Designing a nanobody against a DUF306 domain-containing protein

The target is a DUF306 domain-containing protein from Sutterellaceae: MTLRRSIFAAAIAAMISTTAFAAPGAAASLAGTSWMMELPKGSSCEVPPEIQFRKDGSIAGNAGCNDFKGSWKADGDSLSVNYQPTTDRRCAKAFLEPEAAFTTALKGVKTVKKDGKGLLLINAEGKTLLRIVPSVAGACD

The starting nanobody, numbered sequentially along its chain like the target: EVQLVESGGGLVQAGESLRLSCAASGSGFRPSEMGWYRQPPGKQREGVAAIFRNGGTDYAESVKGRFAISKANAKNTVYLQMNSLRPEDTAVYYCKVTLLADDYWGQGTQVTVSS

Modelled complex:
């Protein structure tokens, strides 16, 4: 126990990595938060896909047409999502197109990046899949 | 906290109509499903009608053509128009709302149809 304190003092470079904890990564800040897919201006707010990232590591939401649950993991800016649809509804094309974009982004996301008040979901190749924004009360009232 | 308040129940004679309302209170959430279930005396709760986020609807066979479900999204309210009521429609009617894949239930409203 006392030996580890001496090693830490001597291994400042290993302890420098802990300074990354002073500014938590964008993915780590998702716990307990709710987000919706950013839709083009003039789109119906009635149907934006939504996701809640729960503190227990679960997710829940609606992808436009279908409900889902699942899990998420984060480390710094890294994000992985295990998307599990809980319904198999058939919807008009106007709901299915945002759903396809949303679910593709959840399945493909590897990192997140802050972009103003929103987050970019980025795949393994560095391509932006989707932008999500905070869910706000009254946004579509 | 999501809270559901049903109204519009009562006592009517066979062949008459009633309109049930269920107002959801809380944040400006967007449910994926809103619907009505009923529990007839001495029986298990059964589905009556549902309306989905996409505007699609589903009905129990016993109420098709007589009942109509609708919603007013700006008011977070679901309605059940019940026409040509029959004594077998007598039940406690419950509102259900699905939000973030979780179900929420109202307290129920009594509908009694006399012959």
């Amino acid at each position: 126990m006392t030996l580890r304190r001496s090693i830490f003092a001597a291994a400042i470079a290993a302890m420098i990595s802990t300074t990354a904890f002073a500014a938590p990564g964008a993915a780590a800040s998702l716990a307990g938060t709710s987000w919706m897919m950013e839709l083009p201006k003039g789109s119906s707010c009635e149907v934006p896909p939504e996701i809640q990232f729960r503190k227990d590591g679960s997710i829940a939401g609606n992808a436009g047409c279908n409900d889902f649950k699942g899990s998420w993991k984060a480390d710094g800016d890294s994000l992985s999502v295990n998307y599990q649809p809980t319904t198999d509804r058939r919807c008009a094309k106007a709901f299915l197109e945002p759903e396809a974009a949303f679910t593709t982004a959840l399945k493909g996301v590897k990192t997140v990046k802050k972009d103003g008040k929103g987050l970019l979901l980025i795949n393994a190749e560095g391509k932006t899949l989707l932008r999500i924004v905070p869910s706000v009360a009254g946004a579509c009232d | 906290e999501v809270q559901l308040v049903e109204s519009g129940g009562g006592l009517v004679q066979a062949g008459e109509s009633l309109r049930l309302s269920c107002a959801a209170s809380g944040s400006g959430f967007r449910p994926s499903e809103m619907g009505w279930y009923r529990q007839p005396p001495g029986k298990q709760r059964e589905g009556v009608a549902a309306i989905f986020r996409n505007g699609g609807t589903d009905y129990a066979e016993s109420v098709k053509g007589r009942f109509a479900i609708s919603k007013a999204n700006a008011k977070n309210t679901v309605y059940l128009q019940m026409n040509s009521l029959r004594p077998e429609d007598t039940a406690v009617y419950y509102c259900k709302v699905t939000l973030l894949a979780d179900d929420y239930w109202g307290q129920g409203t009594q509908v009694t149809v006399s012959s």

Every structure and every effect on binding described here is a computational prediction, not a measurement.

1. Does S32Q/R53Y reduce the binder's affinity for the target? Yes, predicted affinity decreases. The variant lengthens a small polar side chain in CDR1 and replaces a positive charge in CDR2 with an aromatic ring. Neither it nor the starting design can be placed reliably on the target, so contacts offer no explanation. The starting design remains the running best.

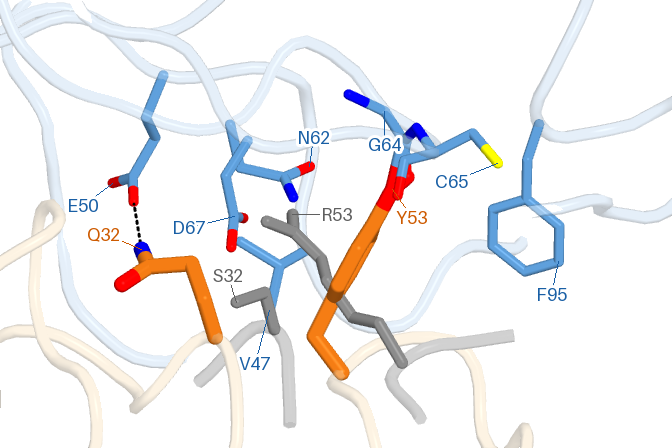
S32Q/R53Y with target residues including E50, N62 and D67; old side chains are gray, new ones orange and the target's residues blue. Each close-up shows one of several predicted models, with close polar atoms joined by dashes; the text follows the consensus of the predictions, so the two can differ.

2. Does F52Y raise, lower or preserve binding? It is predicted to preserve it. The substitution adds a hydroxyl to a CDR2 ring, but the binder's placement stays uncertain, leaving no contacts to compare. F52 stays.

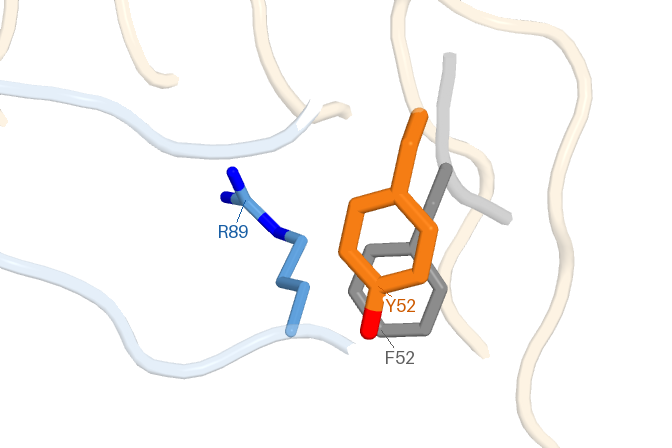
F52Y beside the target's R89.

3. Is F29G/L100F likely to improve, impair or maintain binding? It likely improves it greatly, and a credible pose emerges. In CDR3, the new F100 lies against the target's S34, E50, Q52 and A60, while its backbone hydrogen-bonds to the target's R54. In CDR1, G29 only grazes the target's E50. A broad ring may cover these strand residues better than leucine, and removing the ring at 29 may let CDR1 approach, but the two effects cannot be separated. This variant becomes the running best.

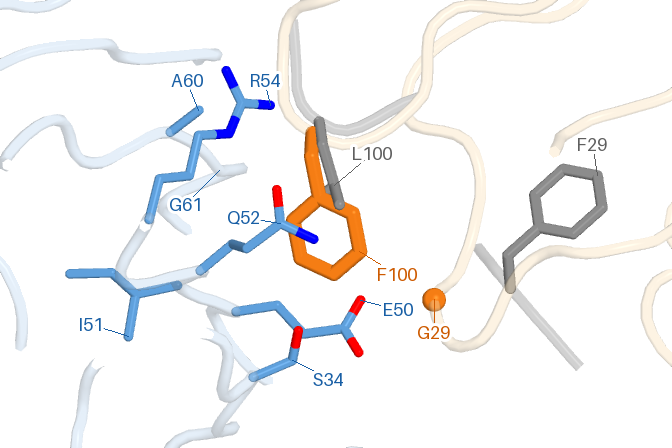
F29G/L100F with the target's S34, E50, Q52, R54 and A60.

4. Does E33D/R53S weaken binding? Yes, predicted affinity falls sharply, and the pose becomes unreliable. In the running best, E33 of CDR1 forms a salt bridge with the target's R89. R53 forms one with the target's E50 and hydrogen-bonds to N62 and the backbone of E46 and P48. Both replacements are shorter and may fall short of these partners, so neither is kept.

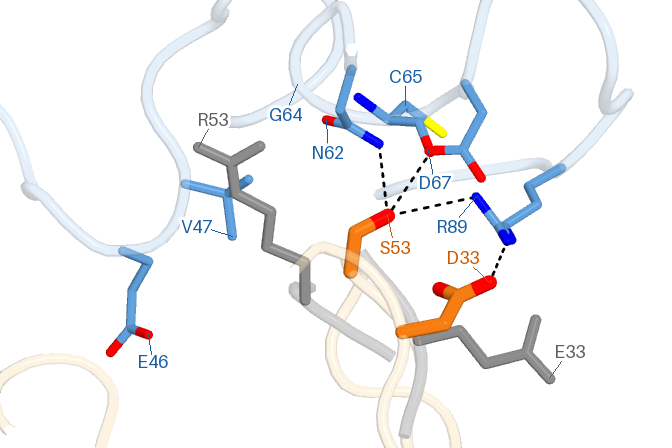
E33D/R53S with the target's E46, N62 and R89.

5. Will S32E/T98M raise, lower or preserve binding? It lowers predicted binding. S32 rests against the target's N62 and hydrogen-bonds to D67, whereas E32 puts a negative charge next to that aspartate. In CDR3, residue 98 only brushes D67 either way. Salt bridges from the binder's E33 and D102 to the target's R89 and K69 also disappear. Repulsion at 32 is a plausible cause, though it is not isolated, and the running best stands.

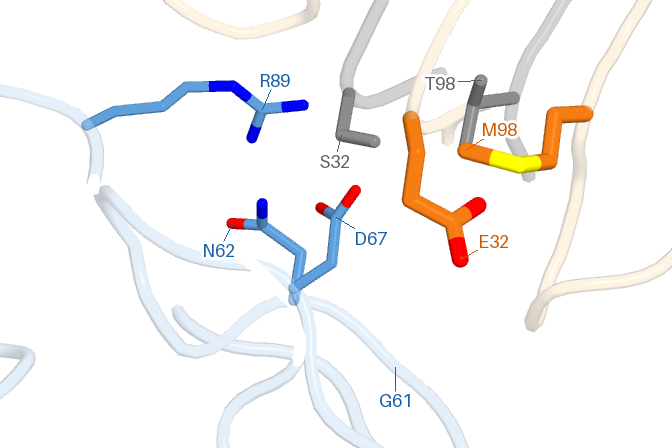
S32E/T98M with the target's N62, D67 and R89.

6. Should R30L/S32M improve, impair or maintain binding? It likely impairs it severely, leaving no dependable pose. R30 in CDR1 holds the target's E50 through a salt bridge and a backbone hydrogen bond, and also bonds to the backbone of C45. Leucine cannot supply the side-chain bonds, and methionine is a poor substitute for the S32 hydroxyl facing the target's D67. Either loss could matter, and both substitutions are dropped.

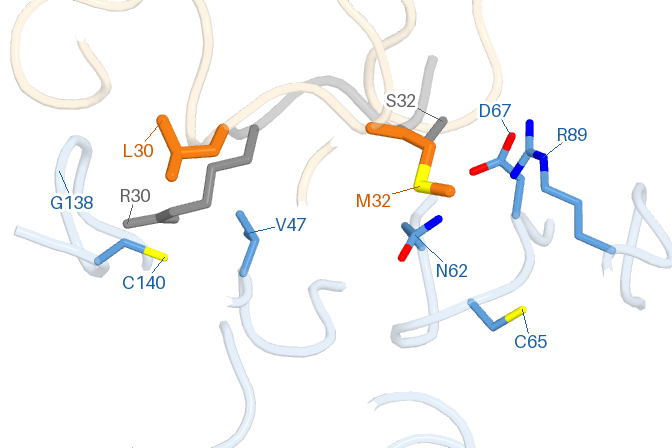
R30L/S32M with the target's N62, D67 and C140.

7. Does G28D/R53K reduce affinity? No, predicted affinity increases. In CDR1, G28 makes only glancing contacts, while D28 forms a backbone-to-backbone hydrogen bond with the target's A137. K53 retains the arginine's hydrogen bonds to the target's N62 and P48 backbone, though it gives up the E50 salt bridge in this model. Lysine thus seems adequate here, and aspartate may steady the loop, but neither can claim the gain alone. Both enter the running best.

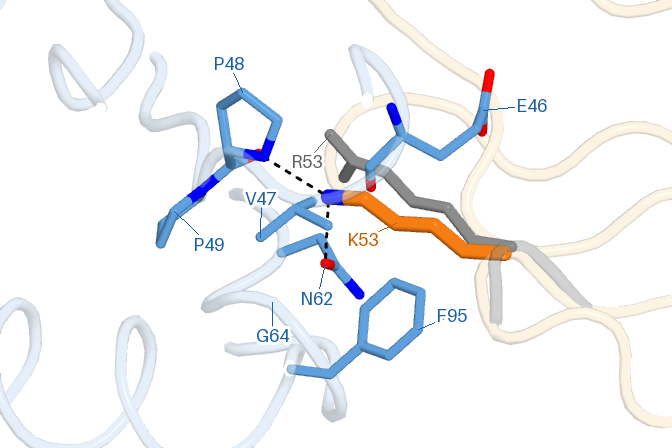
R53K with the target's E46, P48 and N62.

8. Does G29Q/F100Y raise, lower or preserve binding? It lowers predicted binding by a wide margin. Q29 gains a hydrogen bond to the target's S135, Y100 gains one to S34, and K53 forms a salt bridge with E50. However, the ring at 100 loses the target's E50, I51 and G61, along with its backbone bond to R54. The binder's R30 also releases E50, and D28 releases A137. The added bulk probably displaces contacts worth more than the new ones, so the variant is set aside.

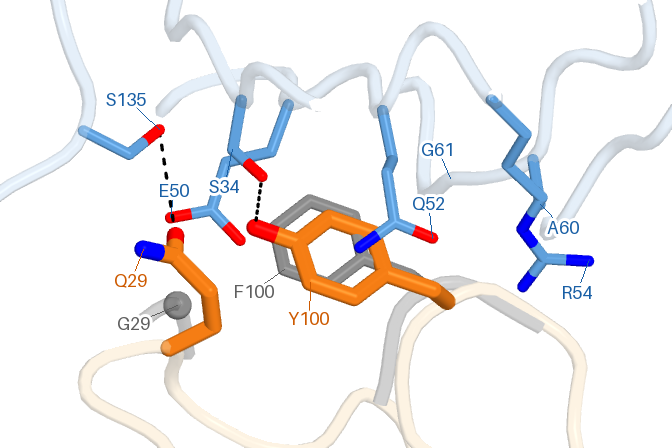
G29Q/F100Y with the target's S34, Q52, A60 and S135.

9. Is D102T likely to improve, impair or maintain binding? It likely maintains it. D102 in CDR3 forms salt bridges with the target's R54 and K69, while threonine offers just a hydrogen bond to R54. CDR1 also trades its backbone bond with the target's A137 for one between G29 and the target's V136. The charge at 102 appears dispensable, perhaps because water competes for such pairs. With nothing gained, D102 stays.

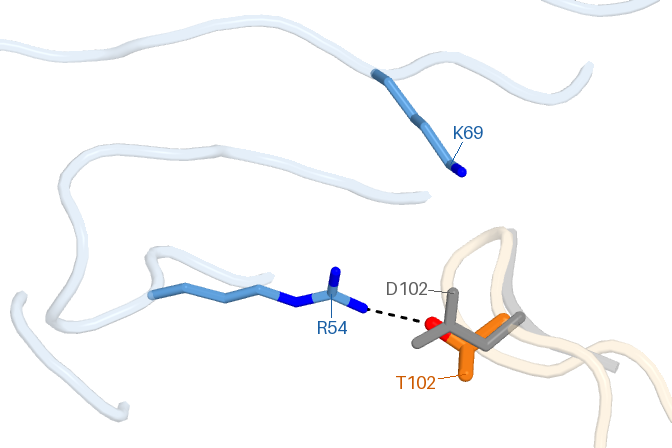
D102T with the target's R54 and K69.

10. Does G29E/K53G weaken binding? Yes, predicted affinity drops steeply, and the binder can no longer be placed with confidence. Glycine removes the side chain through which K53 bonds to the target's N62 and P48 backbone. Glutamate adds bulk and negative charge where G29 sits near the target's acidic E50. Either could be responsible, and neither is carried forward.

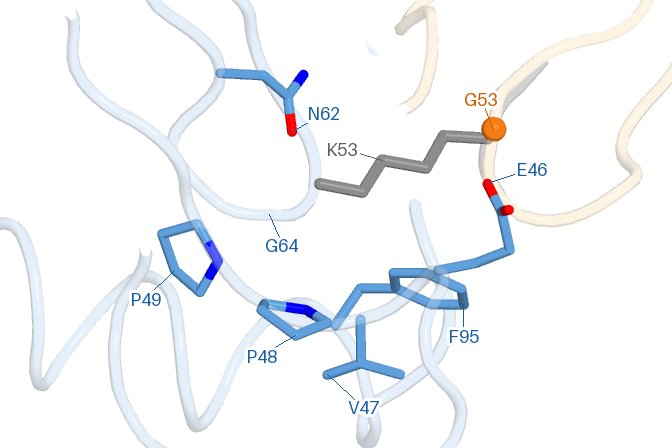
K53G laid onto the earlier design's pose, with the target's E46, P48 and N62.

11. Will S27I raise, lower or preserve binding? It is expected to preserve it. This CDR1 position skims the target's A137 as serine, and A137 and G138 as isoleucine, so the larger side chain seems to find little to grip. The binder's D28 loses its bond to A137 and framework N73 leaves the target's E46, at little apparent cost. S27 is retained.

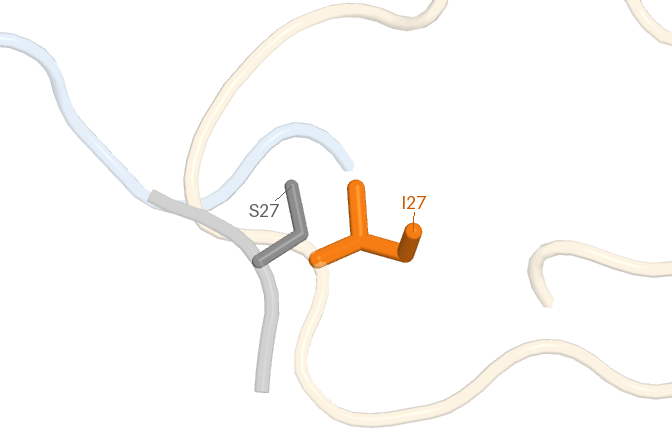
S27I, with no target residue close enough to be drawn.

12. Should S32K improve, impair or maintain binding? It likely impairs it badly, and no reliable pose remains. A positive charge might seem a good match for the target's D67, but serine already hydrogen-bonds there while fitting against N62. Lysine is probably too long for that space. This single substitution shows that position 32 is sensitive in its own right, and serine stays.

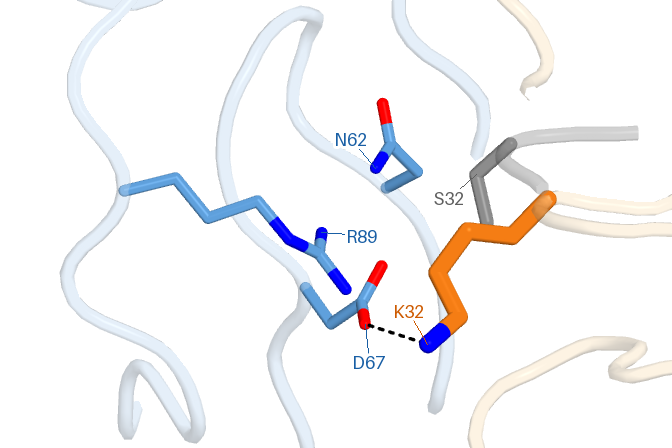
S32K with the target's N62, D67 and R89.

13. Does N54D reduce affinity? No, predicted affinity rises. The binder's N54, in CDR2, hydrogen-bonds to the backbone of the target's R90 and sits against C91 and F95. D54 keeps the C91 and F95 contacts and exchanges that hydrogen bond for a salt bridge with R89, which the binder's E33 gives up. Aspartate adds charge with almost no change in shape, and may be the better-placed partner for R89. This variant becomes the running best.

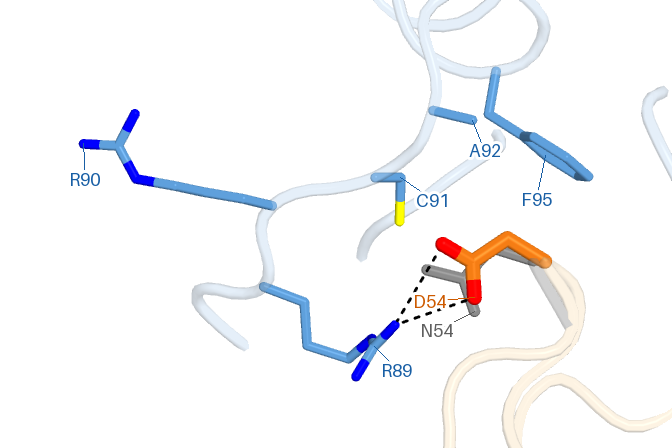
N54D with the target's R89, R90, C91 and F95.

14. Does F52Y raise, lower or preserve binding in this new background? Again it is predicted to preserve it. Both rings lie against the target's R89, a common arrangement for an aromatic group and an arginine. The hydroxyl finds no new partner, so the ring seems to be what counts. F52 is kept.

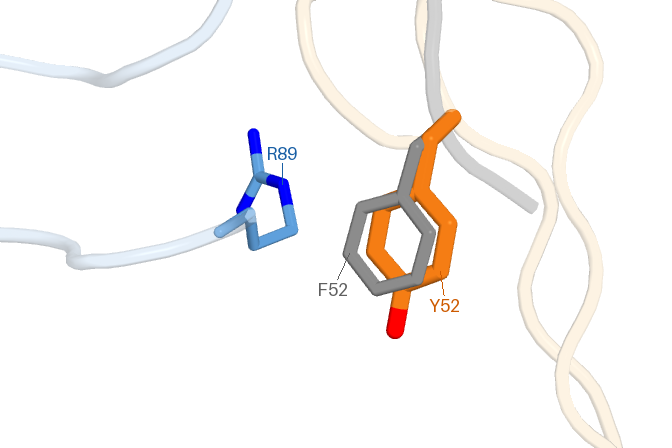
F52Y next to the target's R89.

15. Is T98V likely to improve, impair or maintain binding? It likely maintains it. Threonine and valine are similar in shape, and each has only marginal contact with the target's D67. The binder's D28 and R30 lose hydrogen bonds to the backbone of the target's A137 and V136, suggesting that this edge can loosen cheaply. The running best is unchanged.

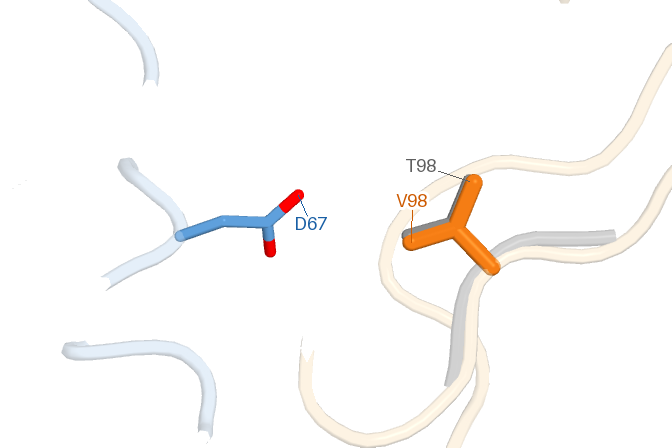
T98V with the target's D67.

16. Does P31D/K53T weaken binding? Yes, predicted affinity falls a long way, and the pose becomes uncertain. Threonine is probably too short to replace the bonds from K53 to the target's N62 and the backbone of E46 and P48. Meanwhile, CDR1 loses a rigid proline and gains an acid near the target's E46. The blame cannot be divided, and both substitutions are discarded.

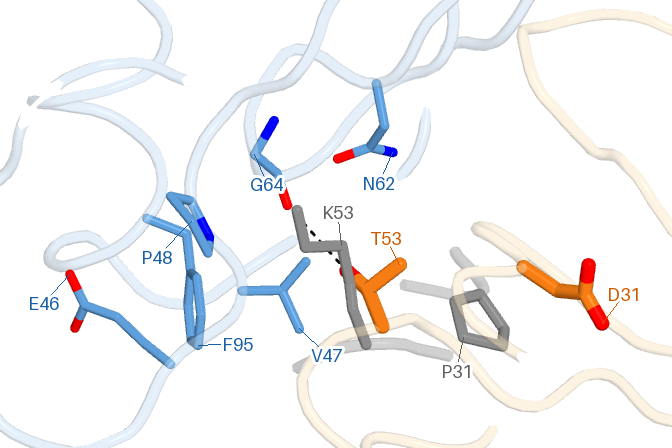
P31D/K53T with the target's E46, P48 and N62.

17. Will S27H/S32A raise, lower or preserve binding? It lowers predicted binding. H27 stays at the fringe, near the target's A137 and G138. A32 still touches the target's N62 but cannot hydrogen-bond to D67. The binder gains bonds to the backbone of the target's V136 and A92 and a contact with D67 through A101, while losing the bond to A137. Since position 27 tolerates isoleucine, the missing hydroxyl at 32 is the likelier cause, though unproven. Neither substitution is kept.

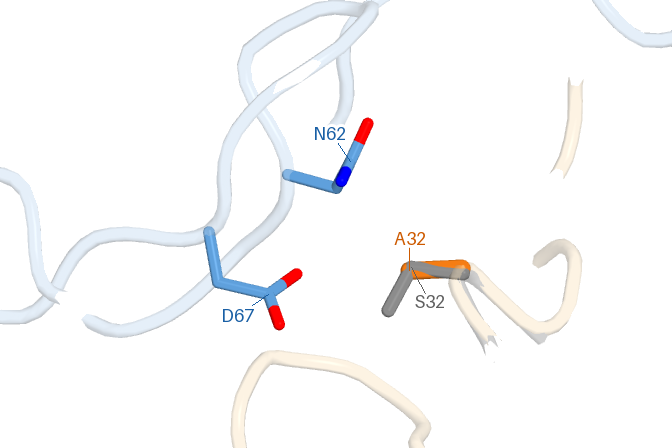
S32A with the target's N62 and D67.

18. Should S32P improve, impair or maintain binding? It likely impairs it greatly. Proline still meets the target's N62 but loses the D67 hydrogen bond, and its ring may distort CDR1. The binder's K53 swaps its bond to the target's P48 backbone for one to G64, D54 cedes the target's R89 to E33, and D28 loses A137. The disturbance thus spreads into CDR2, and S32 stays.

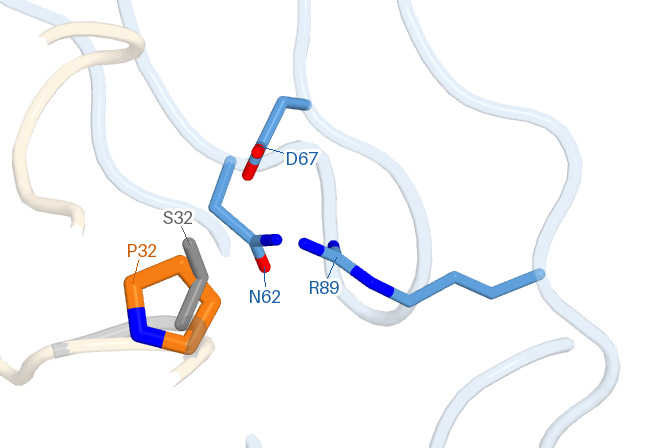
S32P with the target's N62, D67 and R89.

The best design overall is variant 13, which carries G28D/F29G/R53K/N54D/L100F. It is predicted to bind far better than the starting design, although its modelled interface is only moderately certain.

Its sequence is: EVQLVESGGGLVQAGESLRLSCAASGSDGRPSEMGWYRQPPGKQREGVAAIFKDGGTDYAESVKGRFAISKANAKNTVYLQMNSLRPEDTAVYYCKVTLFADDYWGQGTQVTVSS

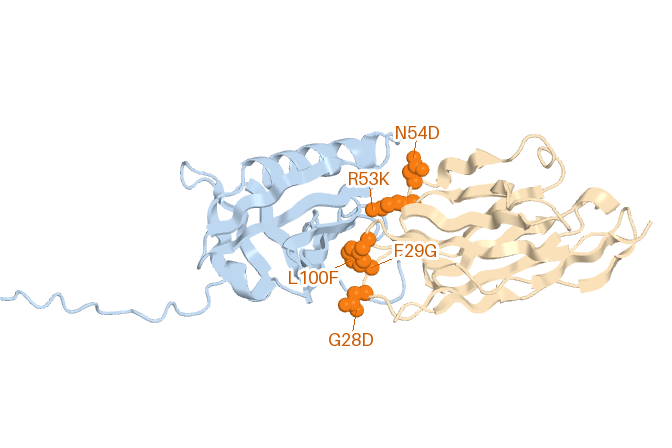
The final complex, with the target pale blue, the binder pale orange and side chains that differ from the start as orange spheres.

For this target, the predictions favor a phenylalanine at binder position 100, spread over the target's S34, E50, I51, Q52, A60 and G61. In CDR2, they favor an aromatic ring at 52 and an aspartate at 54, both engaging the target's R89, and a long, positive side chain at 53 reaching the target's N62 and the backbone of E46 and P48. In CDR1, they favor serine at 32 to bond with the target's D67, arginine at 30 to pair with E50, glycine at 29 and aspartate at 28. The evidence is most direct for 32 and 54, since 28, 29, 30, 53 and 100 change only in pairs.

Binder positions 27, 98 and 102 appear more forgiving. The predictions argue against replacing S32, whether with a larger residue, a charge or proline. With less certainty, they also argue against shortening 53, removing the charge at 30, or adding bulk at 29 or a hydroxyl at 100.